# Minibinder design against an ABC transporter substrate-binding protein from Eubacteriales

Target sequence: MAEQLYTIPVNDAFDTDCECPLCLLARDLERDSIAFTMGPSYMEDDNREVTDKLGFCPKHIKMMYADKNKLGVALMLNTHMNKTIREMKALAEKDKPQAGGLLARKTGGLFSKQTEKSPLVSYIDNLESTCFVCQRITPIFDRYVHTIFHMWKKDAEFKEKLKSSKGFCTYHYGMLYERAPEQLNQAQLDEFISILNDIYFENIQRVNSDVSWFIDKHDYRNKEADWGNSKDSIQRAIVKTDHTIIEE

Starting binder sequence: MTLQERLRIARKKAKEFFEENGIPPDDAEEYADEFAFLMFRYLKKKHGGTVSLETLQKLLEEVLEDIKEFD

Predicted structure:
């Protein structure tokens, strides 16, 4: 297992006080992928061929546009558009859309016979499913998840660190739950799921209680009561429910 | 040497290393691209530091092991 590339970052995330260490890893990986894209990457011919092919998803184009390097965004968009305009024009010239029958038109296609998707629409569906930034993130994040299971099996210190953590957000809880059978035998799986469920439900209930007190503190009858841990409860709940870290 | 130049060299060395270790050329190209991003993250954590040839070789060997395990 690559120590410098995967094991150390995973341990660092679990050593950080947070509501989901996988959310931390995802955020840092996303930030680094944007910095890479907007820094050294877009000036390399090989990377430009990939950005020309893949483009960028709505989330990541917004993050790229927020970067000060507007020329980099413009260069990548221009060559991407040159390629896709050329290719889509060629597909559109070959495509002869056919109108549906009267019933299909009146029902918005509900009764139309299923036909093969247009090559132009298939091309567009592929573009909508690709992103250069996502392509950099996904393999590494999958390795982080694989590394978590590896370390949980092999490293008693990490196993205890996970058990004593504040658990995970709902999205990453579900991901770990789904991926665990792929890497754990039945005995390991039973133990892991038990620990995972315990820390997930205990900690999401703790965060929800903090949110509940935040709400109650706005009642005039509680204006003298201590805030406790509720002041940042909304931000922590957003991590738990929406796998998103709010930055101040 | 600039960060961009360091990453270009690292990518080239990675592609050569993966091909020498039996990775098909198209896959080696893709893995070399991924390695350039991994190296960017590694160097960024070192605050613009450099990487020795020995460390680069170790990182490539670790990535190759992961490729074989994951595939």

All structures and effects on binding described here were computed, and none was measured.

Design 1. The starting binder served as the parent sequence, the best design so far against which a new one was compared. The mutation E34R reversed the charge of a glutamate in the binder's second helix that lay against target P139. It was predicted to diminish binding greatly and was dropped. No reliable complex was obtained, so the arginine's contacts were unknown. One possible reason was that target P139 sat between R136 and R143, a positively charged stretch likely to repel another arginine.

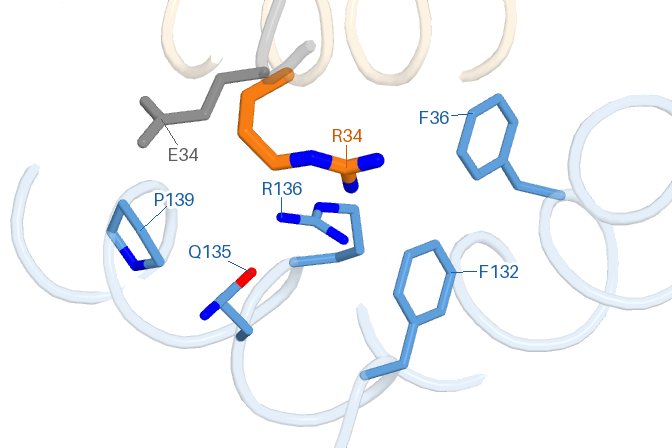
E34R laid onto the parent's pose near target F36, R136 and P139, with the old side chain in gray, the new one in orange and target residues in blue. Dashes in these pictures mark polar contacts in a single prediction; only those that persist from model to model count as bonds in the text.

Design 2. R8K exchanged one positive side chain for another in the binder's first helix, where the arginine formed a salt bridge with target E44. Predicted binding was essentially unchanged, and the parent sequence stayed. The lysine only grazed E44. This suggested that the salt bridge was dispensable, at least while a positive charge remained nearby.

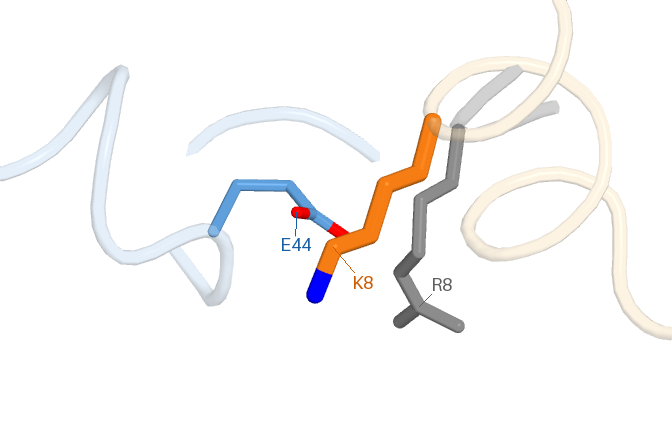
R8K beside target E44.

Design 3. F37Y added a hydroxyl to a phenylalanine in the binder's second helix, which nestled among target L29, D32, S33, F36, R136 and I140. This mutation was predicted to diminish binding sharply and was rejected. The binder no longer had a credible placement on the target. The ring probably occupied a snug pocket, where a hydroxyl would need extra room and would shed its water without necessarily finding a hydrogen-bond partner.

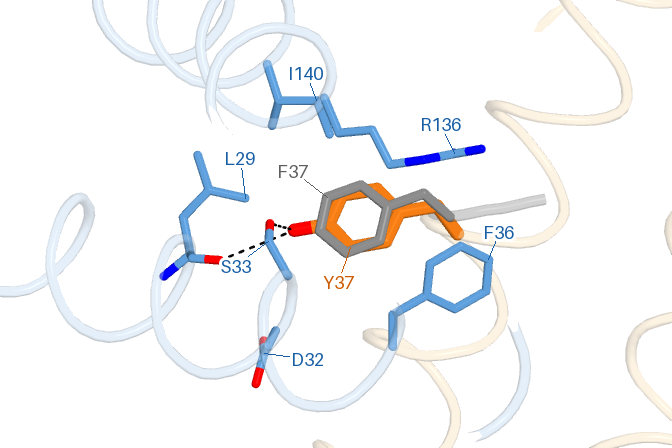
F37Y among target L29, D32, S33, F36, R136 and I140.

Design 4. E29K, D33E and F37R were made together in the binder's second helix. E29 had been close to the like-charged target D46, D33 had made no consistent contact, and F37 had filled the pocket by target F36 and I140. The combination was predicted to diminish binding severely, so the parent sequence was retained. No dependable pose emerged. F37R was the leading suspect, since it put a charge near target R136 at a site that had not tolerated even tyrosine. Any benefit from relieving the repulsion with target D46 could not be judged.

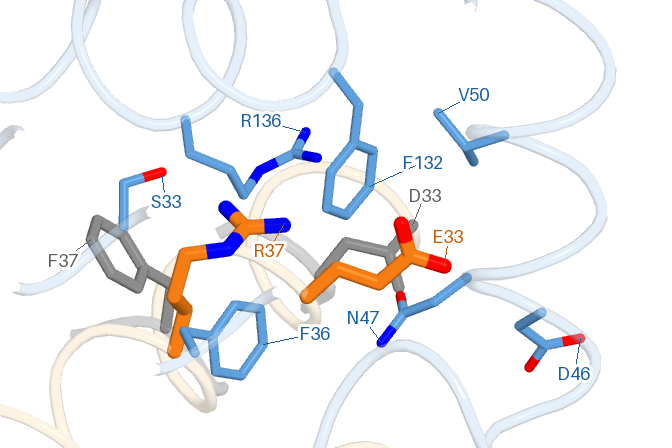
F37R and D33E laid onto the parent's pose, with target S33, F36, D46 and R136 among the residues drawn.

Design 5. E69T shortened and neutralized a glutamate in the binder's third helix that just brushed target M1. The predicted effect on binding was negligible, and the mutation was not kept. The threonine had no lasting contact with the target, so the original touch at this edge of the interface apparently contributed little.

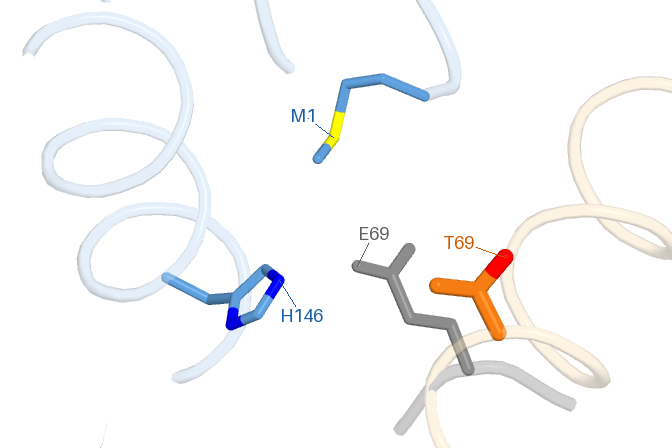
E69T with target M1 and H146.

Design 6. Q4H, R41N and I67Q changed one residue in each binder helix. Binder Q4 had rested against target M43 and E44 and hydrogen-bonded to E44. Binder R41 had lain along target L29 and D32, with a salt bridge to D32 and a hydrogen bond to Y144, while binder I67 had only skimmed target R143. Together the mutations were predicted to diminish binding by a wide margin, and they were discarded. The complex could not be modelled with confidence. Asparagine was plausibly too short, as well as lacking the charge, to replace R41, but the other two mutations may have shared the cost.

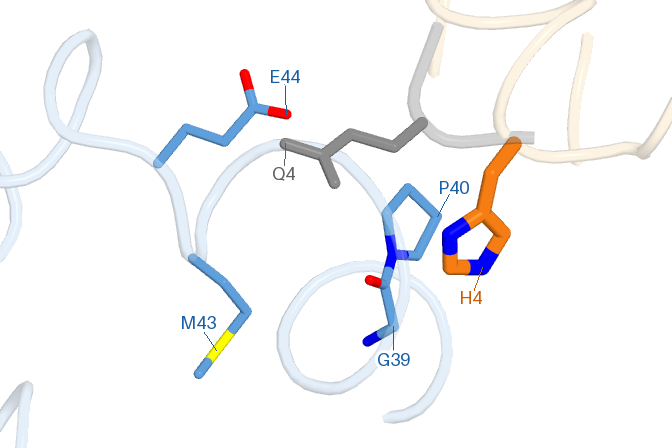
Q4H near target G39, P40, M43 and E44.

Design 7. This design combined L7A, A36I and E65D. In the binder, L7 of the first helix had covered target P40, A36 of the second had lightly touched target F36, and E65 of the third had had no regular partner. The set was predicted to diminish binding and was not adopted. Binder I36 now pressed against target F36, D65 remained free, and A7 left target P40 and merely grazed E44. Binder L3 took up contact with P40, and binder E62 gained a hydrogen bond to the backbone of target Q4. However, target E44 lost its packing and hydrogen bond with binder Q4 and its salt bridge with binder R8. Either a smaller residue at 7 or a bulkier one at 36 could have shifted the first helix.

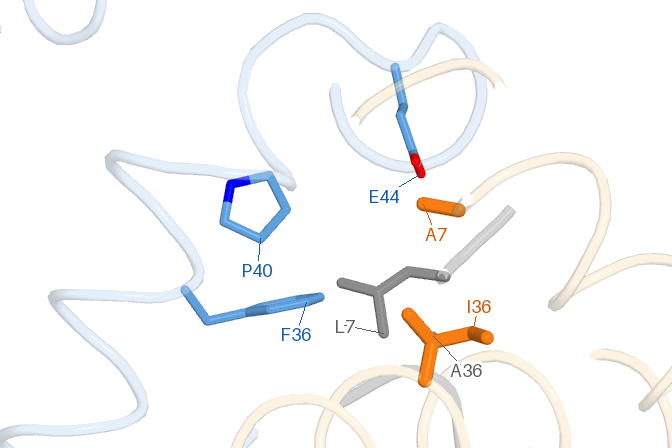
L7A and A36I with target F36, P40 and E44.

Design 8. E65D was next made alone, shortening the third-helix glutamate that had no steady hold on the target. Binding was predicted to stay about level, and the parent sequence again stood. The aspartate likewise found no partner. This pointed to L7A, A36I or both as the source of the loss in design 7.

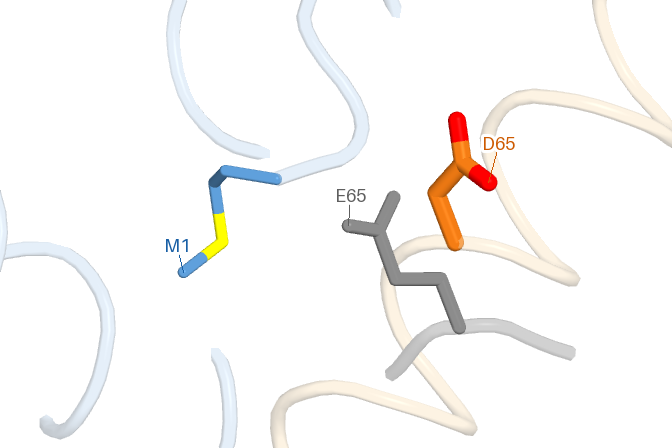
E65D with target M1.

Design 9. L7R, F37Y and V63D all made hydrophobic binder residues more polar. L7 had sat on target P40, F37 in the pocket by target F36, and V63, in the third helix, at the fringe of target L5. These mutations were predicted to diminish binding drastically, and none was carried forward. No trustworthy binding arrangement was found. Because F37Y had been enough to produce such a result, little could be learned about the charges at 7 and 63.

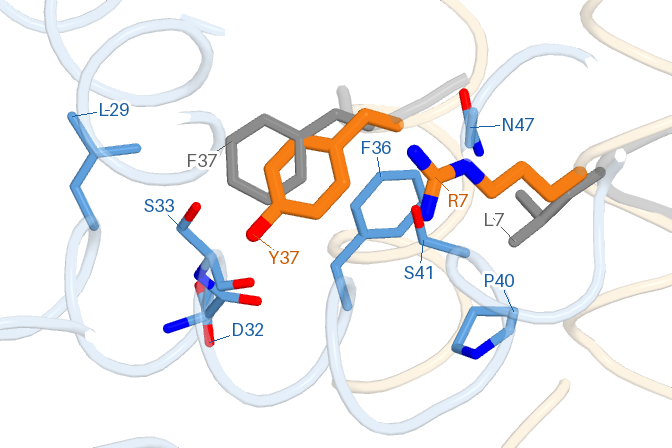
F37Y and L7R laid onto the parent's pose, with target L29, D32, F36 and P40 among the residues drawn.

Design 10. D33G removed an acidic side chain from the binder's second helix, at a position with no persistent target contact. The mutation was predicted to boost binding, and this design became the parent sequence. The glycine made no steady contact either. Elsewhere, binder R11 gained a hydrogen bond to target N47, while binder L38 lost its packing with target L5 and binder L59 with target Q4. These changes did not clearly explain the gain. Glycine usually destabilizes a helix, but removing the side chain and its charge may have let the binder settle differently against a largely acidic surface.

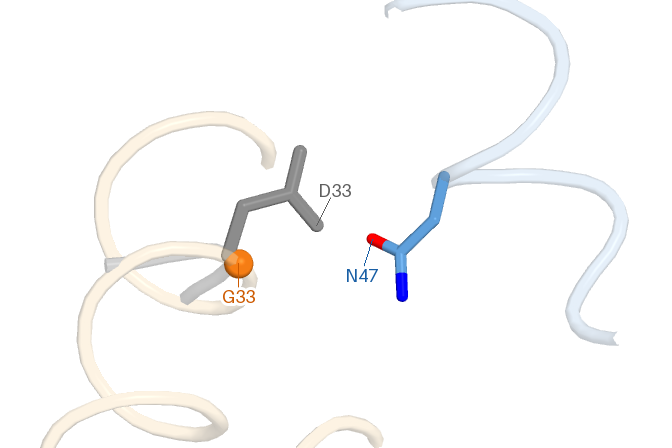
D33G with target N47.

Design 11. On the parent sequence carrying D33G, E62D shortened a third-helix glutamate that leaned on target A2. There was no appreciable change in predicted binding, and the glutamate was kept. The aspartate still packed against A2, which suggested that this contact with the target's N-terminal loop did not need the longer side chain.

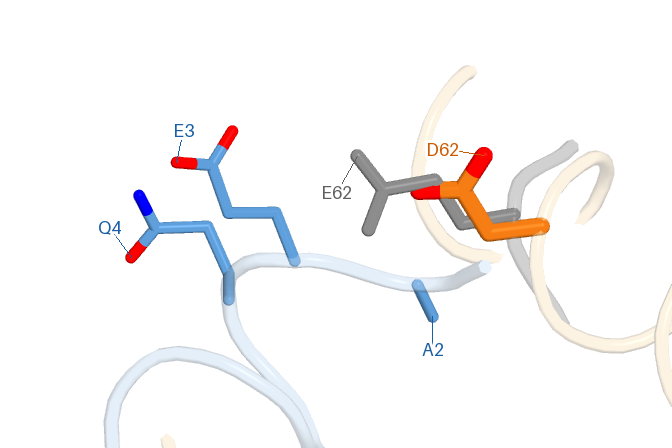
E62D beside target A2, E3 and Q4.

Design 12. L3W placed a large aromatic ring near the start of the binder's first helix, where leucine had made a glancing contact with target P40. It was predicted to diminish binding and was set aside. The tryptophan found no stable contact, and binder D66 no longer packed against target R143. Binder L38 and L59 recovered their contacts with target L5 and Q4, respectively, and binder E62 hydrogen-bonded to the backbone of target E3. The extra bulk seemed to alter the binder's seating without adding interface of its own, though the contacts left the cause uncertain.

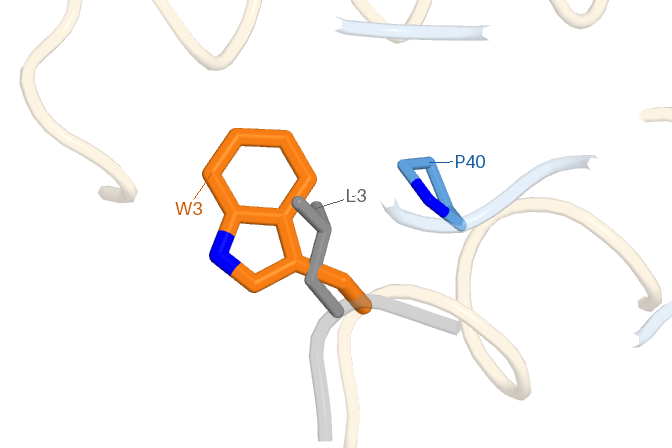
L3W near target P40.

Design 13. F37Y, L38V and F40A altered the hydrophobic face of the binder's second helix. F37 had occupied its pocket, L38 had met target I140, and F40 had spread across target D32, A35, F36 and P40. The trio was predicted to diminish binding heavily, leaving the D33G parent sequence in place. No convincing pose remained. Trimming 38 and 40 would be expected to remove hydrophobic contact, but the presence of F37Y prevented any separate verdict on them.

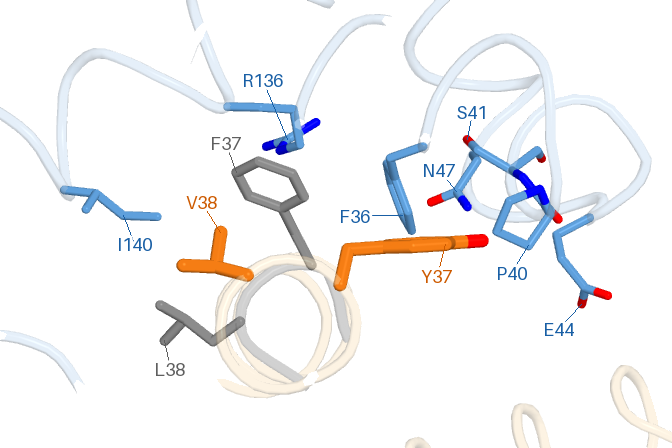
F37Y and L38V laid onto the parent's pose, with target F36, P40, R136 and I140 among the residues drawn.

Design 14. V63L enlarged a residue in the binder's third helix that scarcely reached target L5. Predicted binding was much the same, so the mutation was not taken up. The leucine lightly touched target L5 and Y6, binder L38 regained its packing on L5, and the backbone of binder G33 hydrogen-bonded to target R136. These additions were apparently too marginal to matter.

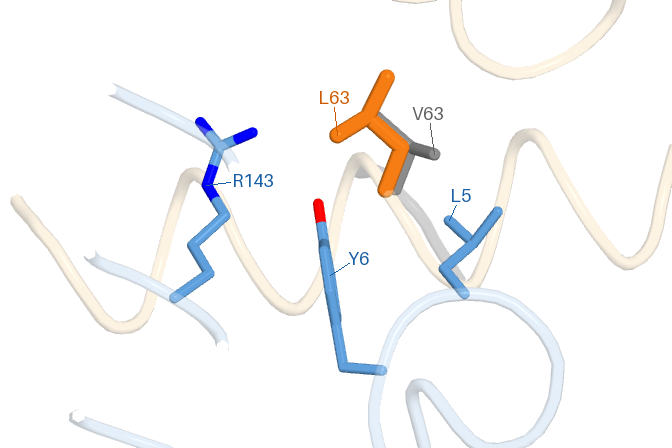
V63L with target L5, Y6 and R143.

Design 15. F40W in the binder's second helix was combined with D66M and F70H in the third. F40 had covered target D32, A35, F36 and P40. D66 had packed against target Y6 and R143 and formed a salt bridge with R143, and F70 had rested on target R143 and H146. The three were predicted to boost binding, and all entered the parent sequence. Binder W40 covered the same residues with a broader ring. M66 gave up the salt bridge but added target A2 and H146 to its contacts, and H70 added target D142. Binder E34 now packed on target I140 and formed its own salt bridge with R143, consistent with the poor showing of E34R. Binder Q4 lost its packing on target E44 but gained a hydrogen bond to the backbone of P40. Fuller packing with a replacement partner for target R143 was a plausible explanation, though no single mutation could be credited.

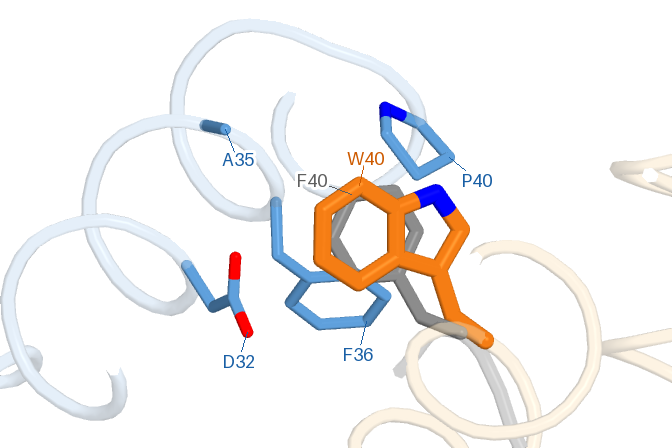
F40W against target D32, A35, F36 and P40.

Design 15 was the best overall, carrying D33G, F40W, D66M and F70H. Relative to the starting binder, these mutations were predicted to boost binding greatly, and the interface was modelled with confidence.

Final binder sequence: MTLQERLRIARKKAKEFFEENGIPPDDAEEYAGEFAFLMWRYLKKKHGGTVSLETLQKLLEEVLEMIKEHD

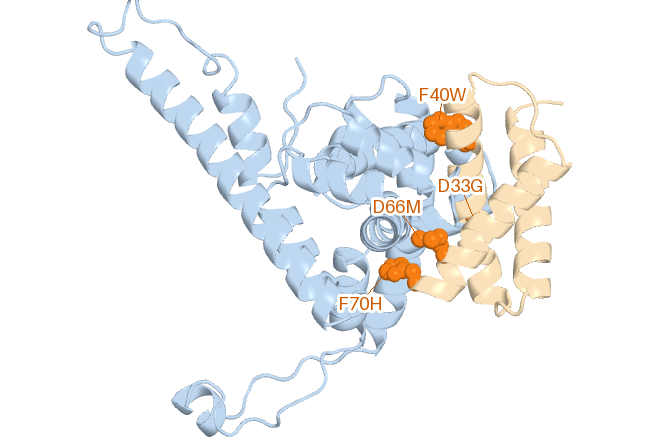
The whole final complex, with the target in pale blue, the binder in pale orange and the side chains that differ from the start as orange spheres.

Taken together, the predictions favored an interface centered on the binder's second helix. The clearest preference was for phenylalanine at binder 37, in the pocket formed by target L29, D32, S33, F36, R136 and I140. Around it, the best design placed leucine at binder 38 against target L5 and I140, and a large aromatic at binder 40 over target A35, F36 and P40. Glycine was preferred to aspartate at binder 33, for reasons that remained unclear.

The favored charge pattern complemented the target. Binder E34 faced target R143, with support from binder D71. Binder R41 and K44 paired with target D32, K45 with target D12, and R11 with target D46, although none of these positive residues was varied alone. On the flanks, binder L7 and Q4 held the region of target P40 and E44, while binder M66 and H70 covered target R143 and H146. The conservative mutations at binder 8, 62, 63 and 65 made little predicted difference, as did threonine at 69.

The predictions argued against tyrosine at binder 37, arginine at 34 and tryptophan at 3. With less certainty, since these were seen only in combinations, they also disfavored arginine at 37, a short neutral side chain at 41, and shrinking 7 while enlarging 36.